The nanobody discussed here covers one face of an acyl carrier protein from Micromonospora. That face is mostly a helix with small and greasy side chains along it, plus a histidine and an arginine. An acidic loop leads into the helix, and a short stretch with another acid, a leucine and a second short helix borders its far side. A binder therefore meets a shallow nonpolar strip with charges at its edges. Acyl carrier proteins carry growing acyl chains on a flexible arm attached to a serine. Nothing below was measured in a lab: structures and outcomes alike were computed.

Target, which may be one domain of the full protein: MSESSSQPEAVTVDQVAAEIVSPVLGVPSVAPDEDFFDHDATSLHLVRMAADAYQRYGVELPLPELFDEPTARGLCRLIREELGAAAGTP

Starting nanobody: QVQLQESGGGLVQPGGSLRLSCIASGRTSSIEVVGWFRQVPGKERTFVSGIDWSGGITYYVNSVKGRFTISRDRAKNTVYLQMNSLKPEDTAVYYCAADVPGERDDYWGQGTQVTVSS

Folding the sequences together gives this model.
Amino acid sequence: MSESSSQPEAVTVDQVAAEIVSPVLGVPSVAPDEDFFDHDATSLHLVRMAADAYQRYGVELPLPELFDEPTARGLCRLIREELGAAAGTP
Amino acid sequence: QVQLQESGGGLVQPGGSLRLSCIASGRTSSIEVVGWFRQVPGKERTFVSGIDWSGGITYYVNSVKGRFTISRDRAKNTVYLQMNSLKPEDTAVYYCAADVPGERDDYWGQGTQVTVSS
């Protein structure tokens, strides 16, 4: 049994979209592959998403990679990758 | 409303240092993040570094990581960018910007010129 929601597999795109992306962009929902900049996101909004990810999951995201894939799916992937690295993946 | 004003730019030799300041005024308690951007003539503004207003977590693009340090003095409502080991490619107008939750547009300062040349 996992005692932590910090496990990479426990983080879902829907959770990241609802908990981080939609609140930062000020919209009721976002699709997994919807480009943040199509919602008039600014570069500083992406910094805020990274800050929220740190507060929620304890991960420091590689911000340039978020700019390369500015979507809820991209953000979720980066969070999972950082959680896997911190957890010592085999 | 939030107002931002940058200062601290100037002319410096390669390898030199500058410290930029961004003073925020107005409804500063609403700010969530502050970032530094830079713009070379004929190109778009690009992100340089950012800081979470309350938690103090810092962010950098790879080209400045290890050379630039962003910090914040909450008592003075000021964000700093310490720029060390400056290179000619760092030459740009530097802007600070603030993001406020619930507002789609960011607030911007007027910019401060940094020129790295011998």

Residues are numbered sequentially along each chain, not by an antibody scheme. In the starting model, binder E32 (CDR1) paired with target R48, and V33 beside it touched target L44 and R48. Framework F37 and F47 covered target S43, L44, V47 and L63. In CDR2, I57 met target Y54, and Y59 lay over V47, A50 and A51. In CDR3, D99 reached target L44, H45 and R48, P101 touched R48, R104 bonded to the backbone of L25 and H39, and D106 held T42 and touched L44. Each variant below is compared with the reference, meaning the best design so far.

The first variant was R104T, in CDR3. Predicted affinity stayed about the same. Binder R104 had used its side chain to hydrogen-bond the backbone of target L25 and H39, while T104 made only light contact with target T42 and H45. Those two bonds were probably worth little overall in the model. The starting design remained the reference.

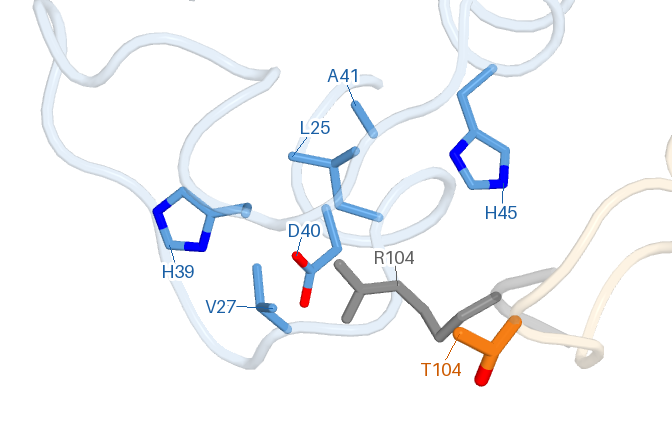
Close-up of R104T near target L25, H39, D40 and H45, with the old side chain in gray, the new one in orange and target residues in blue. These views use one predicted model apiece and draw its polar contacts as dashes; the text goes by what most predictions agree on, which may be fewer bonds.

Next came I57M/Y59F/R104K, two replacements in CDR2 and one in CDR3. The variant brought a predicted gain in affinity. M57 kept target Y54 and added E60. F59 lost the tyrosine's hydrogen bond to the backbone of target A51, but kept V47, A50 and A51 and added L63. K104 gave up the backbone of L25 and H39 for a salt bridge with target D40, a sensible match of opposite charges. The three changes came together, so the gain can't be assigned to any one of them. This variant became the reference.

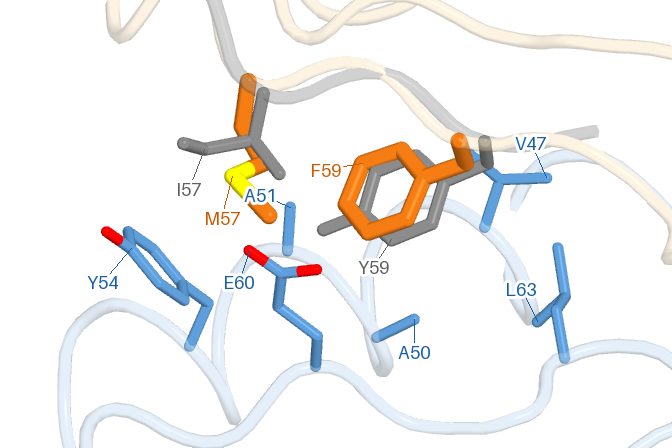
Close-up of I57M and Y59F near target V47, A50, A51, Y54, E60 and L63.

F59L then changed the CDR2 aromatic on its own. Computed binding went down. F59 had spread over target V47, A50, A51 and L63, whereas L59 kept only A50; M57 picked up a contact with A51. Leucine is greasy too, so the likely shortfall is the flat, wide ring, which covered more of this strip. The reference was unchanged.

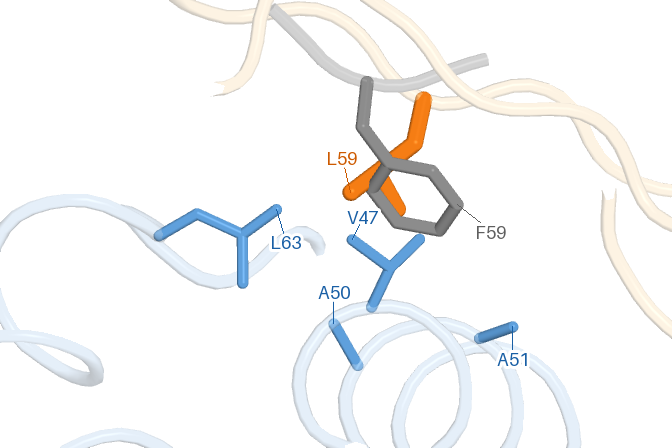
Close-up of F59L near target V47, A50, A51 and L63.

F59L/A98T/D99S combined that same CDR2 replacement with two in CDR3. The modelled interaction got weaker. L59 now kept only target V47, and T98 touched L44 as lightly as A98 had. S99 still met L44 but lost the hydrogen bond to target H45 and the salt bridge with R48, as expected when an acid gives way to a neutral side chain. F59L was already unfavorable alone, so this variant can't show how much the CDR3 changes added. The reference stayed put.

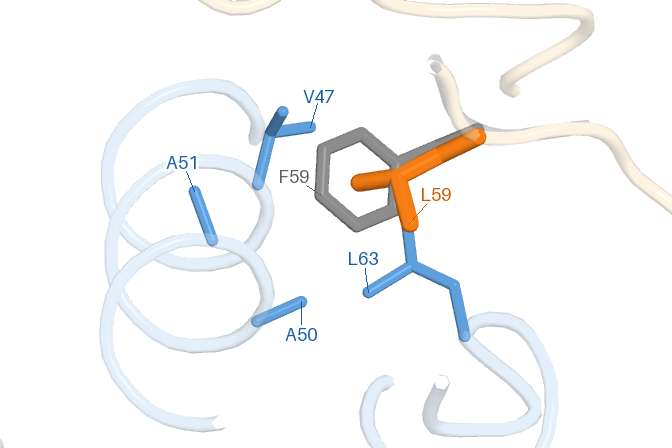
Close-up of F59L in the triple variant, near target V47, A50, A51 and L63.

G35K/D99Y/K104Q placed one replacement in CDR1 and two in CDR3. The result was a large predicted loss. In the reference, G35 lightly touched target L44, D99 engaged L44, H45 and R48, and K104 paired with D40. The variant had no reliably modelled position on the target, so its new contacts can't be read. It removed both charged partners and put a long side chain where there had been none, but the trial doesn't separate these changes. The reference was kept.

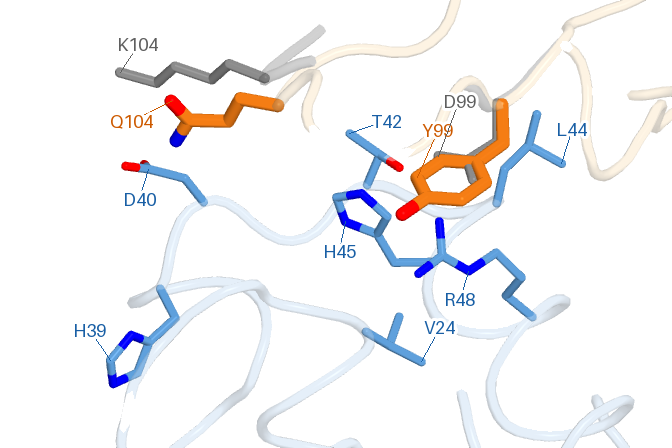
Close-up of D99Y and K104Q, laid onto the earlier design's pose, near target D40, T42, L44, H45 and R48.

V33I/D99E/D106I touched CDR1 once and CDR3 twice. Predicted affinity barely moved. I33 kept target L44 and R48 but lost V47. E99 held on to L44 and the R48 salt bridge while losing the bond to H45. I106 traded its hydrogen bond with target T42 for contacts with T42, L44 and H45. Elsewhere, F47 reached S43, the K104 side chain bonded to the backbone of H39, and the K104 backbone bonded to H45. Gains and losses may have cancelled out, and the individual effects remain hidden. The reference carried on.

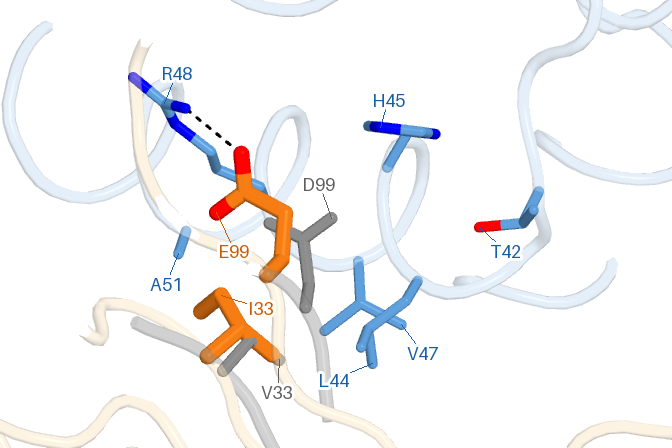
Close-up of V33I and D99E near target T42, L44, H45, V47 and R48.

F59Y restored the starting design's tyrosine in CDR2. The modelled interaction was essentially unchanged. Y59 kept target V47, A50 and L63 and regained the hydrogen bond to the backbone of A51, though it lost its nonpolar contact with A51. Binder E32 also now sat near target D52, a like charge. Both side chains keep an aromatic ring, which probably matters more here than the hydroxyl. It also suggests that Y59F contributed little to the earlier three-part gain. The reference did not change.

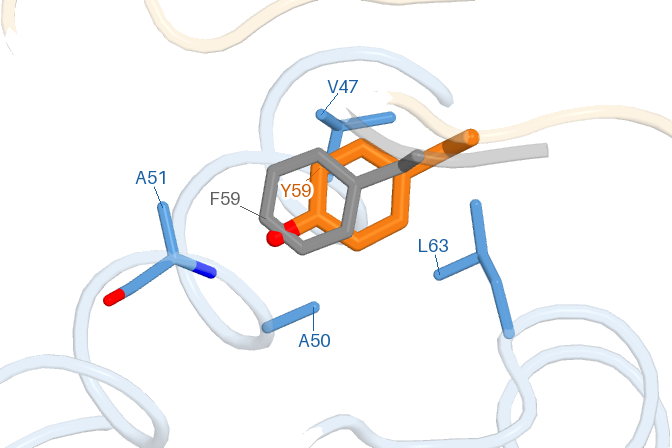
Close-up of F59Y near target V47, A50, A51 and L63.

E103D shortened an acid in CDR3. Computed binding held level. E103 had only brushed target H45, and D103 made no lasting contact with the target at all. With the charge preserved and so little contact to lose, a flat result is unsurprising. The reference stood.

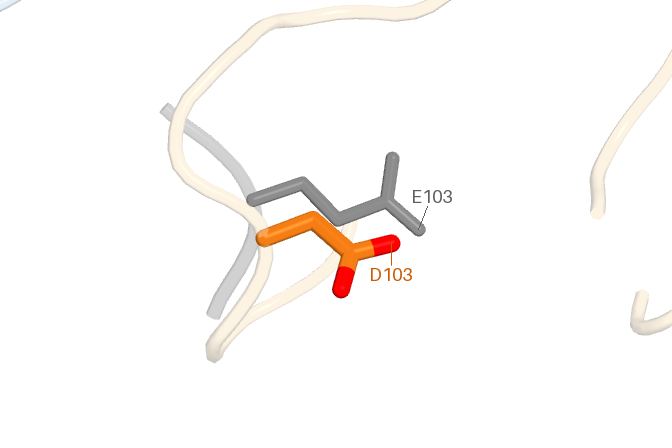
Close-up of E103D, with no target residue close enough to be drawn.

V33A trimmed a CDR1 side chain. Predicted affinity increased. V33 had touched target L44, V47 and R48; A33 kept L44 and R48 but lost V47, while F47 gained a contact with S43. The smaller side chain may have let the surrounding residues settle more closely, although the contact list alone doesn't prove it. V33A was carried forward into a new reference.

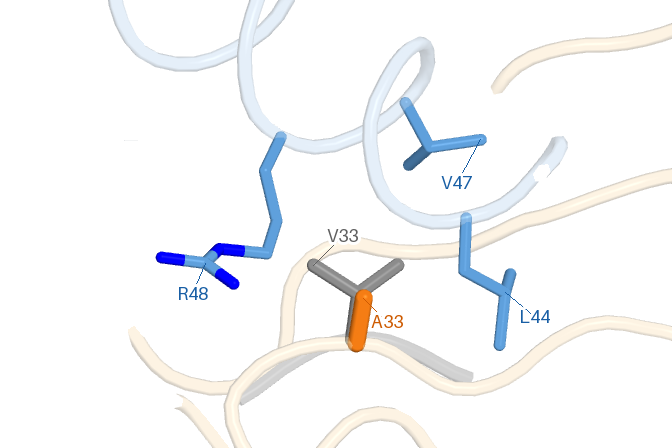
Close-up of V33A near target L44, V47 and R48.

D106F put an aromatic ring in CDR3. Predicted affinity decreased sharply. D106 had held target T42 through a hydrogen bond and close contact, but the variant had no trustworthy placement, so nothing can be said of what F106 touched. Losing the bond is not a sufficient explanation, since D106I lost it too in a variant that held level. The bulk of the ring is the likelier problem. The reference was retained.

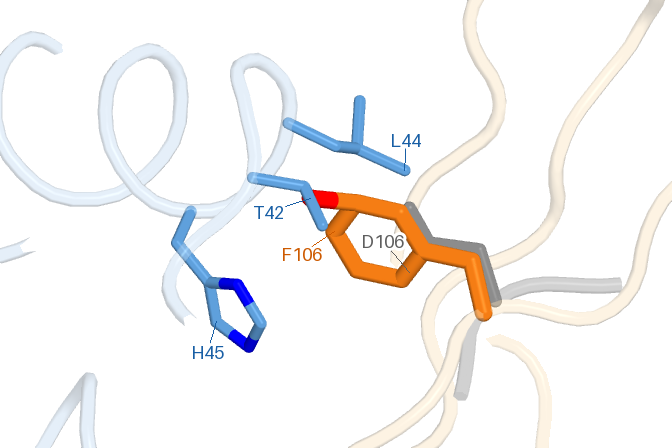
Close-up of D106F near target T42, L44 and H45.

G35S added a small polar side chain in CDR1. This produced a large predicted loss. G35 had made only light contact with target L44, and with S35 the model no longer placed the binder dependably. There is probably no room to spare at this position, so even a small addition may disturb the fit. The reference remained as it was.

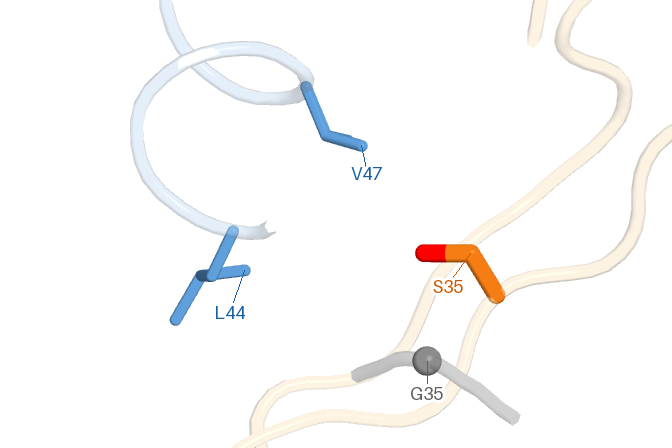
Close-up of G35S near target L44 and V47.

A98D introduced an acid in CDR3. Computed binding went down steeply. Yet D98 touched target L44 just as lightly as A98 had, so the contacts don't explain the drop. One plausible inference is that a negative charge is costly beside a nonpolar leucine. The reference was not replaced.

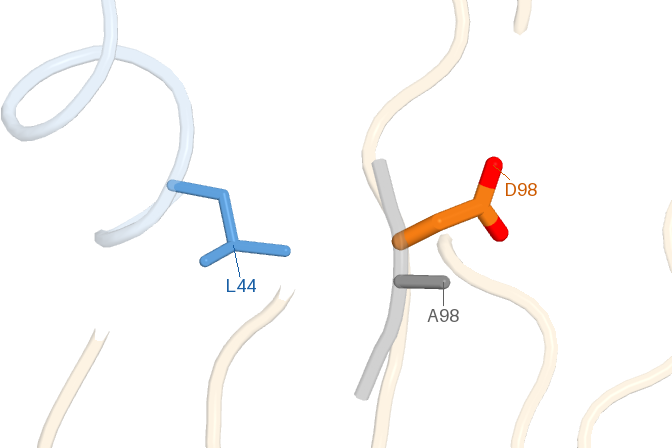
Close-up of A98D near target L44.

T58A removed a hydroxyl and a methyl group in CDR2. The variant showed a predicted gain. Neither T58 nor A58 had a lasting contact with the target, and the one listed change was a loss, as binder A33 no longer touched target L44. The contacts therefore leave this improvement unexplained. T58A was added to the reference.

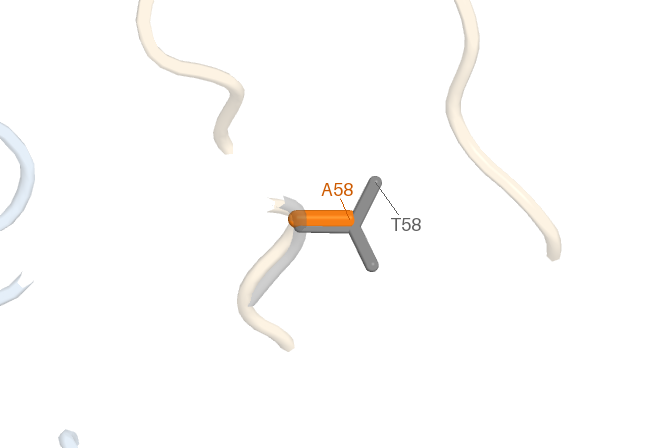
Close-up of T58A, with no target residue close enough to be drawn.

E32D/G50W/A98K changed one residue in each CDR. The modelled interaction got much weaker. E32 had contacted target R48 and formed a salt bridge with it, G50 had lightly touched V47, and A98 had done the same with L44. No dependable pose emerged for the variant. Replacing glycine with tryptophan adds a great deal of bulk and may well have contributed, but the three effects can't be separated. The reference was left alone.

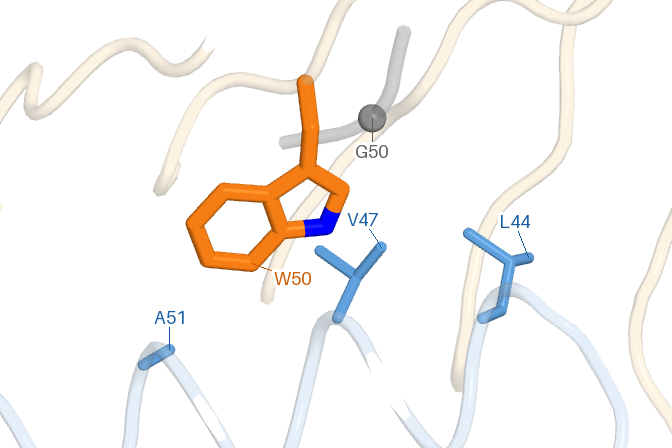
Close-up of G50W near target L44, V47 and A51.

E32T/G35Y/F59L made two replacements in CDR1 and one in CDR2. Predicted affinity fell heavily. The reference had E32 paired with target R48, G35 close to L44, and F59 across V47, A50, A51 and L63; the variant had no reliable pose. It lost an acid and an aromatic ring and filled the glycine position. Each is a plausible cost, and their shares are unknown. The reference held.

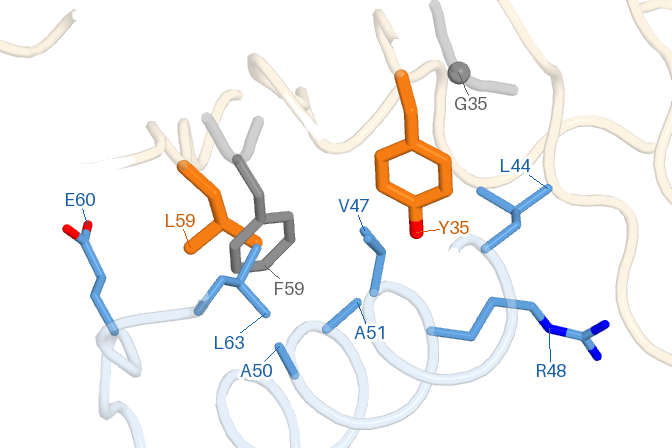
Close-up of G35Y and F59L near target L44, V47, A50, A51 and L63.

F59P put proline at the CDR2 aromatic position. A large predicted loss followed. F59 had covered target V47, A50, A51 and L63, and the variant could not be placed with confidence. Proline has no aromatic ring to cover that strip, which fits the weaker result for leucine as well. The reference was unchanged.

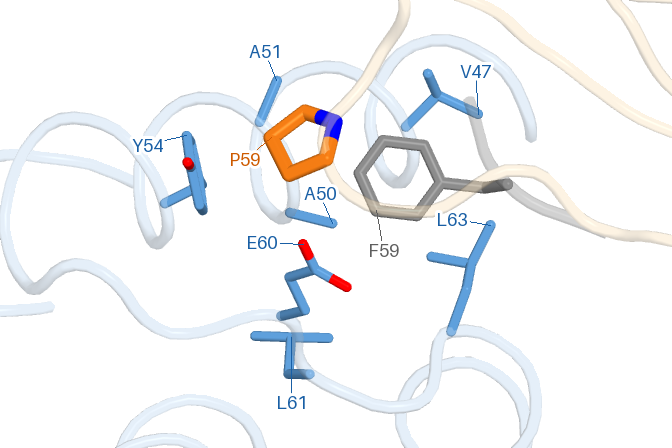
Close-up of F59P, laid onto the earlier design's pose, near target V47, A50, A51, Y54, E60 and L63.

The best design overall was thus the starting nanobody with V33A/I57M/T58A/Y59F/R104K. Its predicted affinity was much higher than the starting design's, though its modelled interface deserves only moderate confidence.

Final design: QVQLQESGGGLVQPGGSLRLSCIASGRTSSIEAVGWFRQVPGKERTFVSGIDWSGGMAFYVNSVKGRFTISRDRAKNTVYLQMNSLKPEDTAVYYCAADVPGEKDDYWGQGTQVTVSS

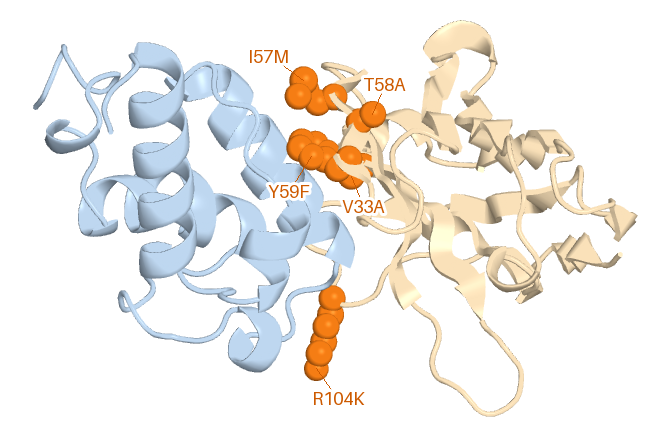
The whole final complex, with the target in pale blue, the binder in pale orange and the side chains that differ from the start as orange spheres.

What this target wants, as far as the predictions go, is an aromatic ring at binder position 59 over target V47, A50, A51 and L63. Phenylalanine and tyrosine served equally well, leucine was worse and proline much worse. Framework F37 and F47 extend that nonpolar cover, though neither was varied. Position 33 favored small alanine over valine. Position 35 is best left as glycine: serine alone was very costly, and lysine and tyrosine appeared only in variants that failed. Alanine is the safe choice at 98, where an acid was strongly disfavored.

Around this core, the predictions favor matching charges. E32 facing target R48 and D99 bonded to target H45 look worth keeping, although their replacements were only tried in combination. K104 facing target D40 came in with a gain it shared with two other changes, as did M57, which reaches target Y54 and E60. At 106, aspartate suits target T42; isoleucine was tolerated in a combination, but phenylalanine was strongly unfavorable. Alanine at 58 helped for reasons the contacts don't show, a reminder that a residue away from the interface can still matter. Above all, avoid adding bulk at the tight positions or giving up the ring at 59.